Biochemist: The target is an NfeD-like C-terminal domain-containing protein from Streptomyces.

The target sequence is: MTRGMAEWAHGRTGRTVTWPAPDAYVLVDGVLLRMVPEPPGLPPGTPVIVRHDRARRLPVAQEDTGAAAG

The starting minibinder is: SPPIVRFAAGQLINFARLLDETKDPRERASIKEALVEVFQNVKRIYKGLSAEDQADVKRLLREQGNAYLARVVKRLN

Modelled complex:
Amino acid sequence: MTRGMAEWAHGRTGRTVTWPAPDAYVLVDGVLLRMVPEPPGLPPGTPVIVRHDRARRLPVAQEDTGAAAG
Amino acid sequence: SPPIVRFAAGQLINFARLLDETKDPRERASIKEALVEVFQNVKRIYKGLSAEDQADVKRLLREQGNAYLARVVKRLN
Repeated sequence: MTRGMAEWAHGRTGRTVTWPAPDAYVLVDGVLLRMVPEPPGLPPGTPVIVRHDRARRLPVAQEDTGAAAG
Repeated sequence: SPPIVRFAAGQLINFARLLDETKDPRERASIKEALVEVFQNVKRIYKGLSAEDQADVKRLLREQGNAYLARVVKRLN
């Protein structure tokens, strides 16, 4: 179910929703997806950029340290 | 079930599970905030489905045996 969604989500921005355990739920354009956070342990509400990790065939939510204007 | 039906139902099932499993007030607030967007998106998809696929979505939600999802089914109509 999520393979096509991972490709769709690649390059999009999102926001984490849950604490990772170890994966976090991420909201991307109204779609809730499970992803591997980078770094691990991102708190809920963290802005992220989604990457599809081709080597592991899974989506990664990379912390977007530049998303907030302050 | 067709992929679009499984996607739509799955989004709401995932939300119900998260709420059931989450006790921390800040995390619950984050989940509820996300639900606004998720539900609006699912409802938009649902309205575009055939009557048969709409019934399938409702069936998948009802079979979870979850009180919140039962209320969600009513809100889709």

All structures and binding changes here are computed predictions, not lab measurements.

In the first trial, would L18F+I31Y hurt how this binder sticks to the target?

Structural biologist: Yes, it's predicted to hurt, so the starting design remains our baseline. Binder L18 rests against target T18 and Y25, and binder I31 against target V17 and T18. Both aromatic replacements lose T18, although F18 reaches target L32. The rings may fit poorly here, but neither can be blamed alone.

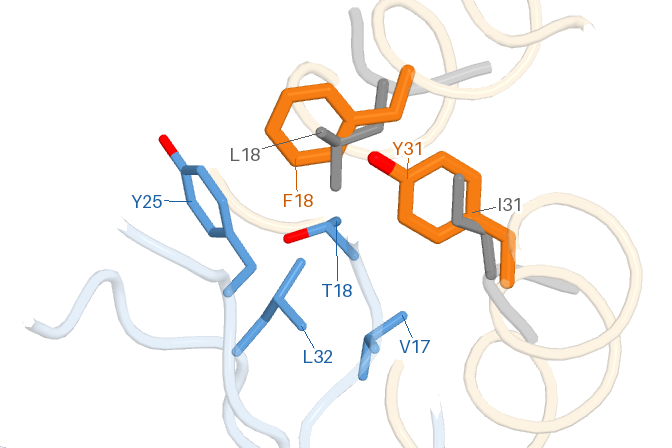
L18F+I31Y near target V17, T18, Y25 and L32, with old side chains gray, new ones orange and target residues blue. These views use one predicted model apiece and draw its polar contacts as dashes; the text follows the consensus of the predictions, so the two can differ.

Biochemist: How does Q11M+E27D bind compared with the baseline?

Structural biologist: Far more weakly, by prediction. Binder Q11 and E27 hydrogen-bond to the target backbone at L32 and W19, respectively. Methionine lacks glutamine's amide and aspartate is shorter than glutamate, so both bonds may suffer, but the variant can't be placed reliably enough to tell.

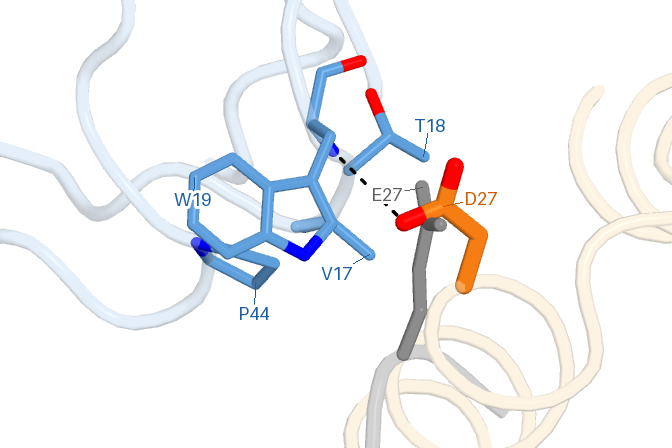
E27D with target V17, T18, W19 and P44.

Biochemist: Does L35G give better affinity than the baseline has?

Structural biologist: Yes, better predicted affinity, and it becomes the baseline. Neither leucine nor glycine at this position in the binder's second helix keeps contact with the target. Elsewhere, binder E37 gains a salt bridge to target R15, so removing bulk may let the helix settle differently.

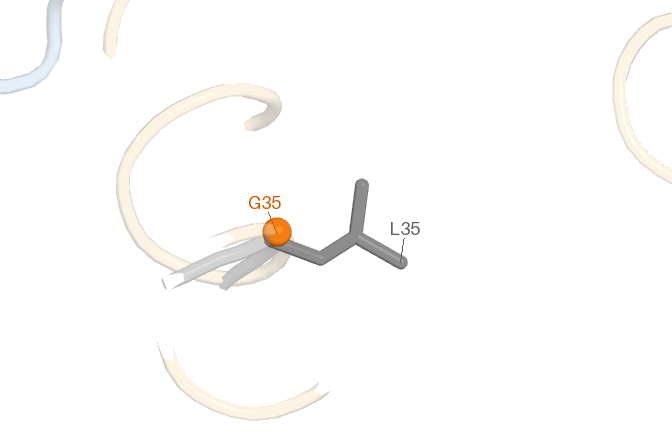
L35G, with no target residue close enough to draw.

Biochemist: Would R17E+E27H hurt binding?

Structural biologist: Yes, it's expected to. Binder position 17 loses its faint touch on target Y25. H27 trades the bond to target W19's backbone for one to V17's, while binder S30 loses its own bond there and binder I31 leaves target T18. The new bond apparently can't compensate.

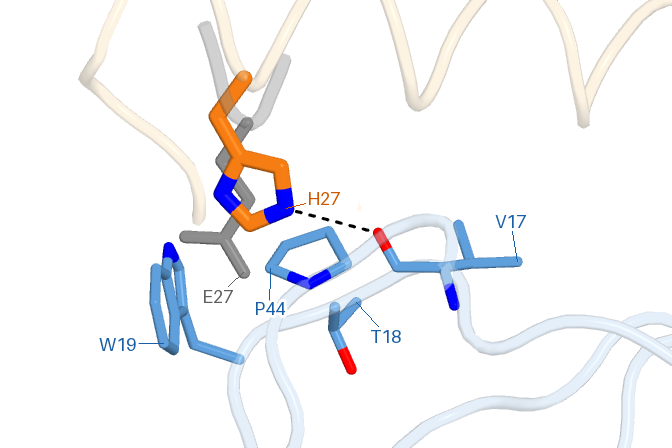
E27H among target V17, T18, W19 and P44.

Biochemist: How does E27D alone compare with the baseline?

Structural biologist: It should bind more weakly. Glutamate lies against target T18 and W19 and bonds to W19's backbone. Aspartate still hydrogen-bonds to W19 but loses that packing. The charge is unchanged, which suggests that reach matters.

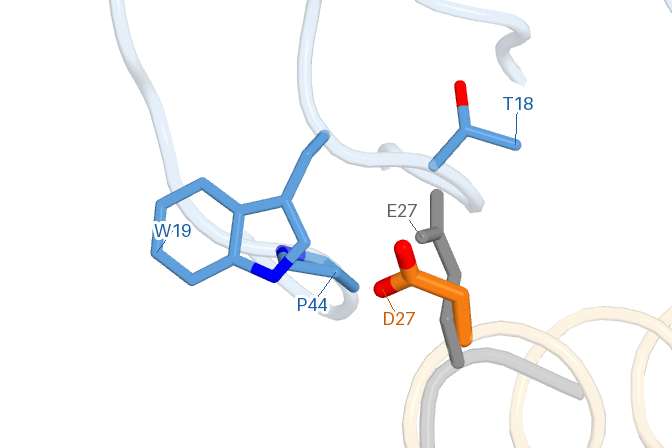
E27D beside target T18, W19 and P44.

Biochemist: Does R26V+I31L improve affinity?

Structural biologist: Yes, predicted affinity rises, and both mutations join the baseline. R26 has no lasting target contact, whereas V26 meets target P44, a nonpolar pairing. L31 keeps target V17 but loses T18. Elsewhere, binder D24 gains a hydrogen bond to target W19 and binder N14 meets target Y25, while binder L18 leaves T18 and binder N41 loses its bond to target G30. Neither mutation can take sole credit.

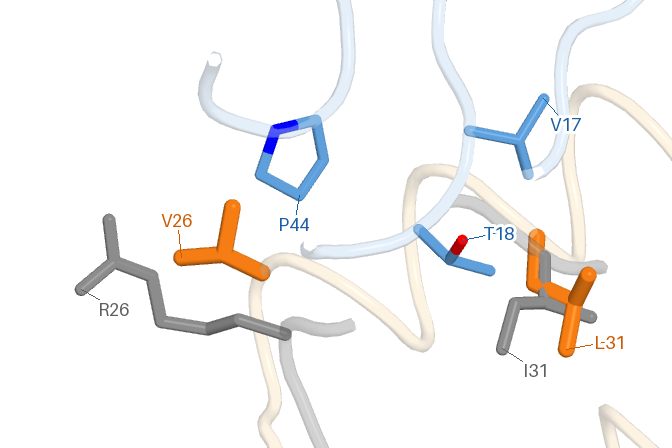
R26V+I31L with target V17, T18 and P44.

Biochemist: Would F15D weaken the binder's hold?

Structural biologist: No, the prediction shows no real effect, and the baseline keeps F15. Both side chains only graze target L32 from the first helix, perhaps too lightly for the added charge to matter.

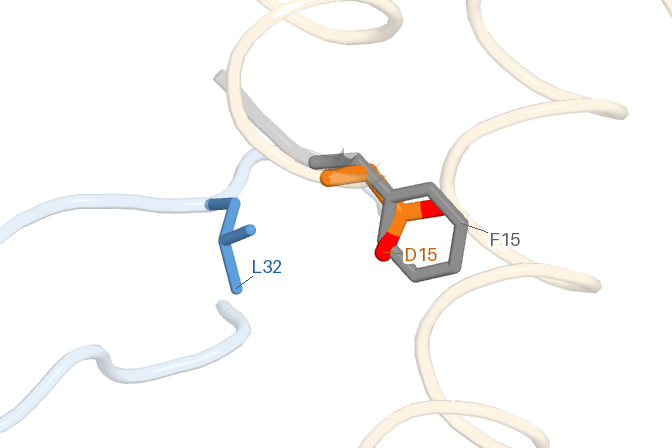
F15D beside target L32.

Biochemist: Describe how E27Q+V38H binds relative to the baseline.

Structural biologist: It's predicted to bind far more weakly. Binder V38 skims target L27, G30 and L32, where a larger, polar histidine might not fit, and E27Q removes a charge beside target W19. With no trustworthy placement of the variant, the cause stays uncertain.

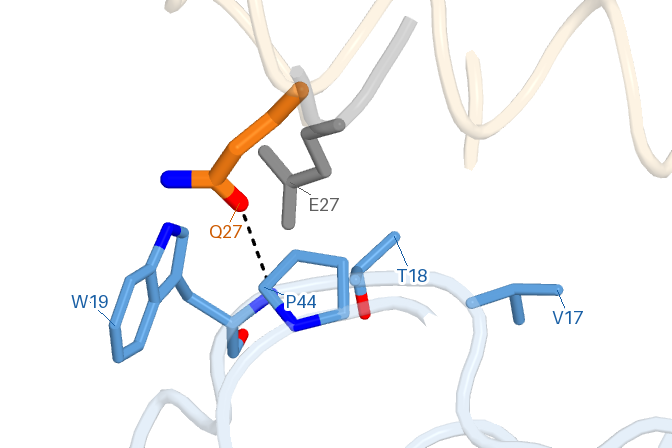
E27Q with target V17, T18, W19 and P44.

Biochemist: Does E27D+S30D give better affinity?

Structural biologist: No, poorer computed affinity. D27 only brushes target W19. Binder S30 touches target V17 and bonds to its backbone, but D30 does neither, possibly because a carboxylate can't donate a hydrogen bond as a hydroxyl can. Binder D24's bond to W19 also goes.

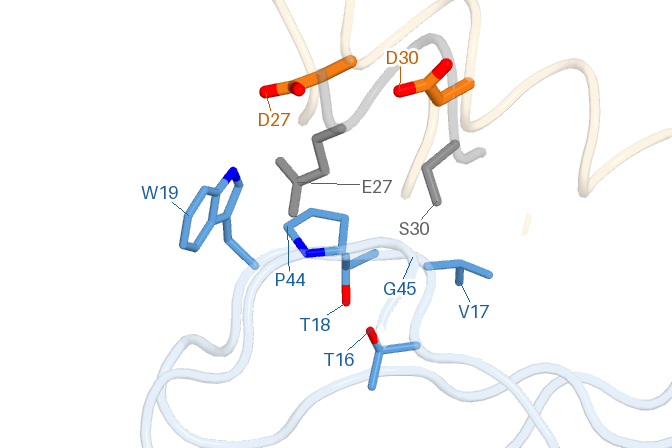
E27D+S30D near target V17, T18, W19 and P44.

Biochemist: Would E27V+S30H hurt?

Structural biologist: No, modelled binding is about equal, so the baseline stands. Both positions lose their bonds to the target backbone, but V27 touches target T18, H30 lies against target V17 and P44, and binder A34 gains target L27. Packing may offset the missing bonds.

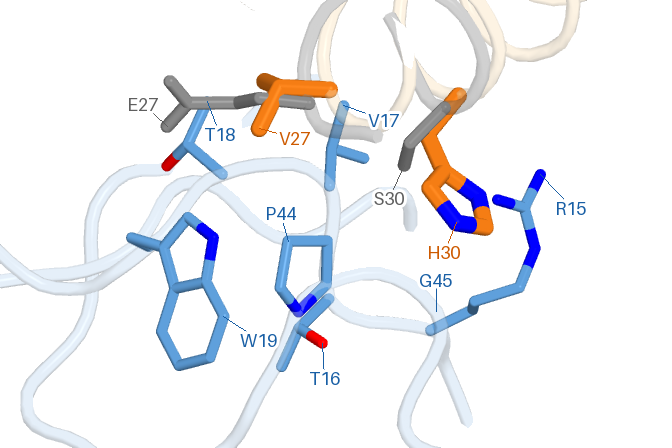
E27V+S30H near target V17, T18, W19 and P44.

Biochemist: How does I4F+L18Y compare?

Structural biologist: It's expected to bind far more weakly. Binder position 4 has no stable target contact either way. Y18 still meets target Y25, but binder N14 loses its contact with that ring and binder R17 its hydrogen bond to it. The bulkier tyrosine may displace its neighbors, though I4F could act indirectly.

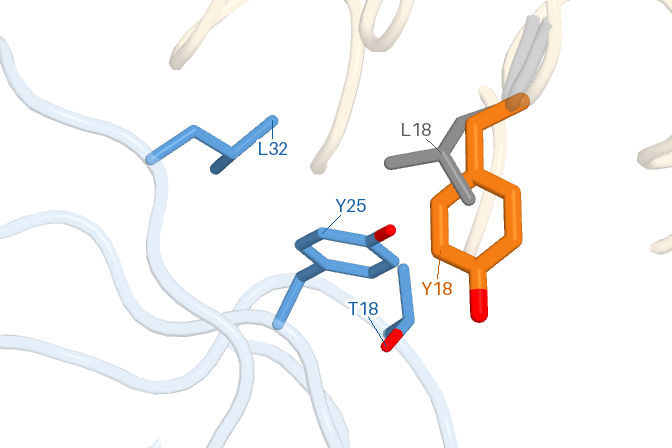
L18Y with target T18, Y25 and L32.

Biochemist: Does I4M+D24R raise affinity?

Structural biologist: No, predicted affinity falls. Binder position 4 again stays off the interface. In the binder's loop, D24 hydrogen-bonds to target W19, whereas R24 hardly reaches it. A short hydrogen-bond acceptor may suit that spot better than a long, positive side chain.

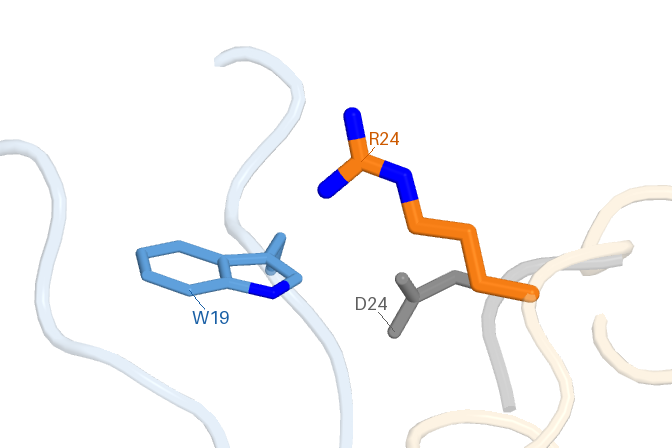
D24R beside target W19.

Biochemist: Would E37D+N41Y harm binding?

Structural biologist: Yes, it's predicted to. D37 keeps the glutamate's contact with target L27, and Y41 keeps the asparagine's with target G30 while adding target V31. These contacts don't explain the decline.

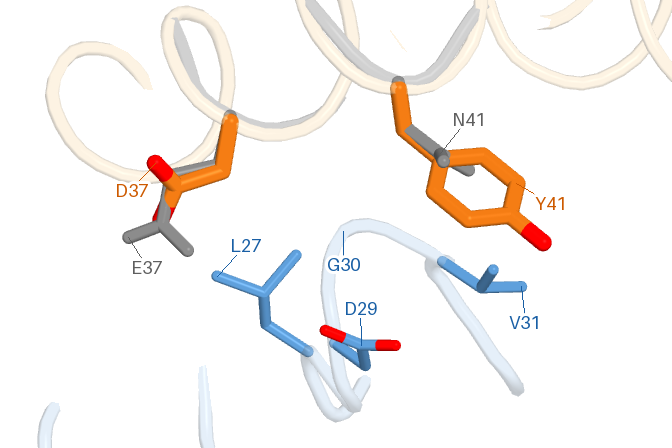
E37D+N41Y near target L27, D29, G30 and V31.

Biochemist: How does F7A+L18I fare against the baseline?

Structural biologist: Its modelled binding is far weaker. Binder F7 lies against target M5 and V31, a hydrophobic patch that alanine doesn't reach. I18 keeps target Y25, but binder Q11 loses its packing with target L32, and binder N14 and D24 lose contacts too. The missing ring is a plausible cause, though this trial doesn't isolate it.

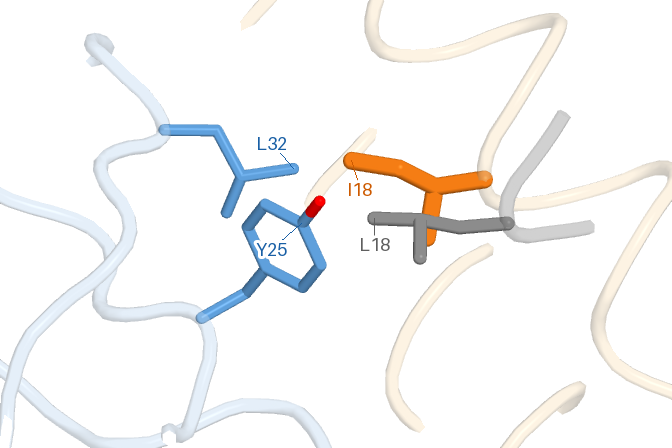
L18I beside target Y25 and L32.

Biochemist: Does L18M+V38A give better affinity?

Structural biologist: No, far poorer, by prediction. M18 meets target Y25 as leucine does, while A38 gives up valine's light contacts with target L27 and L32. Such small changes don't readily explain so large a drop, though alanine might leave a gap.

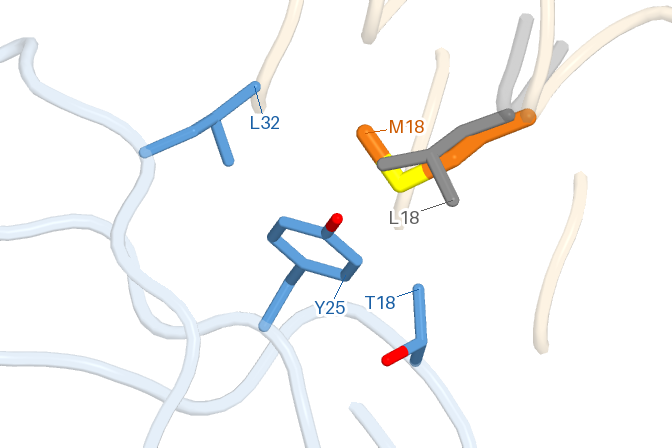
L18M with target T18, Y25 and L32.

Biochemist: Would R6D+F15I hurt how the binder sticks?

Structural biologist: No, it's actually predicted to help, and both mutations enter the baseline. I15 settles against target L32, which F15 only grazes, so the branched side chain may fit better. Binder L18 regains target T18, binder D24 adds packing with target W19, and binder N41 recovers its bond to target G30's backbone, though binder N14 leaves target Y25. Position 6 holds no target contact either way, but its charge reversal could contribute.

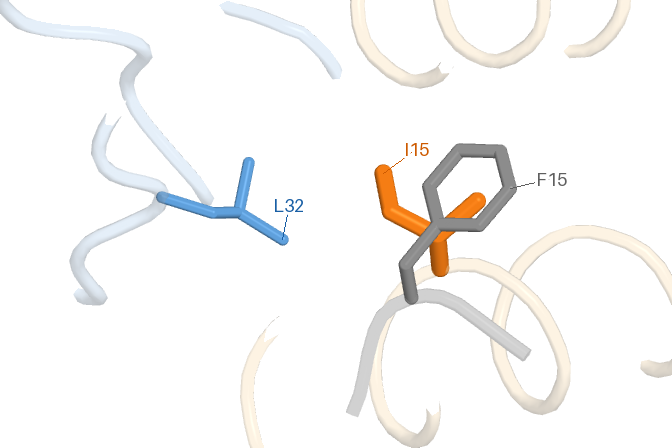
F15I beside target L32.

Biochemist: Describe how E27D+E37L compares with that baseline.

Structural biologist: Weaker binding is expected. L37 still touches target L27 but can't form glutamate's salt bridge with target R15. D27 bonds to target W19 without glutamate's packing, while binder D24 and V26 lose target W19 and P44, respectively. Lost charge and lost reach may both count.

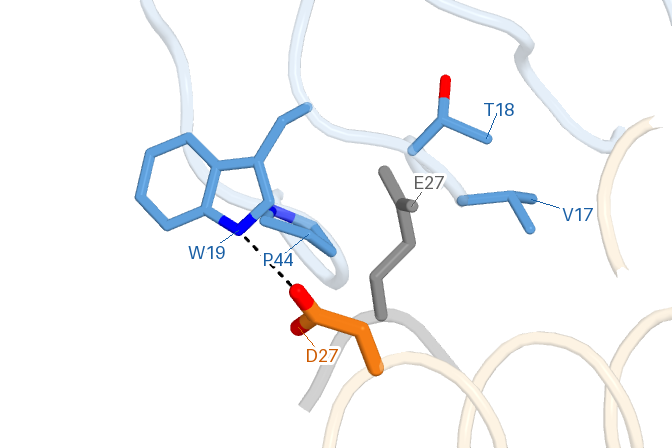
E27D among target V17, T18, W19 and P44.

Biochemist: Does Q11Y+E37S improve affinity?

Structural biologist: No, computed affinity is far poorer. Y11 keeps target V31 but loses glutamine's packing and backbone bond at target L32, and S37 loses the salt bridge to target R15. Binder F7, I15 and L18 also shed contacts, suggesting that the first helix sits less snugly.

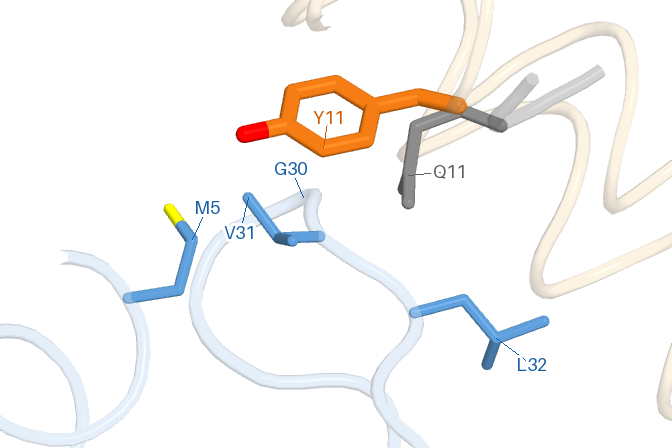
Q11Y near target M5, G30, V31 and L32.

Biochemist: Would E27P+L31D hurt binding?

Structural biologist: Yes, it's predicted to hurt badly. P27 loses glutamate's contacts with target T18, W19 and P44, and proline may distort the helix. Binder L31 nestles against target V17 and T18, whereas D31 only skims V17, probably a poor partner for a charge. Binder D24 and V26 also disengage, and new contacts elsewhere apparently don't make up for it.

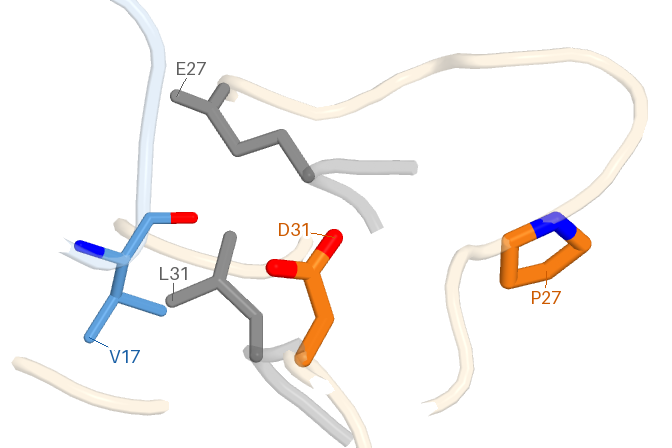
E27P+L31D near target V17, with the old binder laid onto the new pose.

Biochemist: Which design ranks best overall?

Structural biologist: The one carrying R6D+F15I+R26V+I31L+L35G. Its interface is modelled with confidence, and its predicted binding is far better than the starting design's.

Its sequence is: SPPIVDFAAGQLINIARLLDETKDPVERASLKEAGVEVFQNVKRIYKGLSAEDQADVKRLLREQGNAYLARVVKRLN

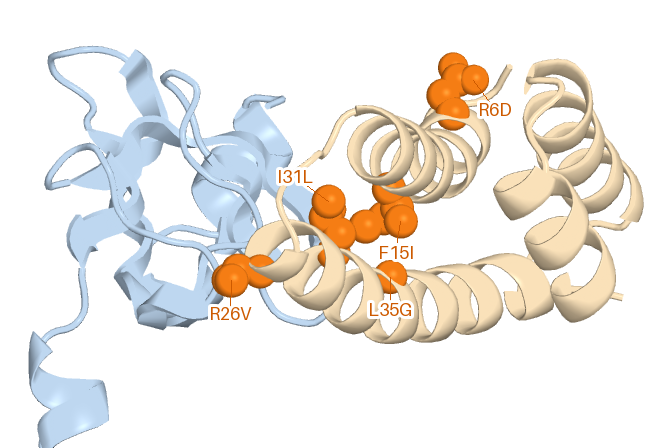
The final complex, with the target pale blue, the binder pale orange and side chains that differ from the start as orange spheres.

Biochemist: What does this target want from a binder?

Structural biologist: The predictions favor close nonpolar packing alongside hydrogen bonds to the target's backbone. On the binder's first helix, that means aromatic F7 against target M5 and V31, the Q11 amide bonding to target L32, branched I15 against that same leucine, and aliphatic L18 against target T18 and Y25, with binder R17 bonding to Y25.

In the loop and second helix, they favor short, acidic D24 and longer E27 at target W19, nonpolar V26 at target P44, and the S30 hydroxyl plus nonpolar L31 and A34 at target V17. Acidic E37 pairs with target R15, and the N41 amide with target G30. Glycine is preferred to leucine at binder position 35, apparently indirectly.

They disfavor shortening binder E27 to aspartate, although valine there is tolerated alongside H30. Replacing binder F7, Q11, L18, E37 or V38, or putting a ring or charge at position 31, also looks risky, with the caution that those mutations are seen only in pairs.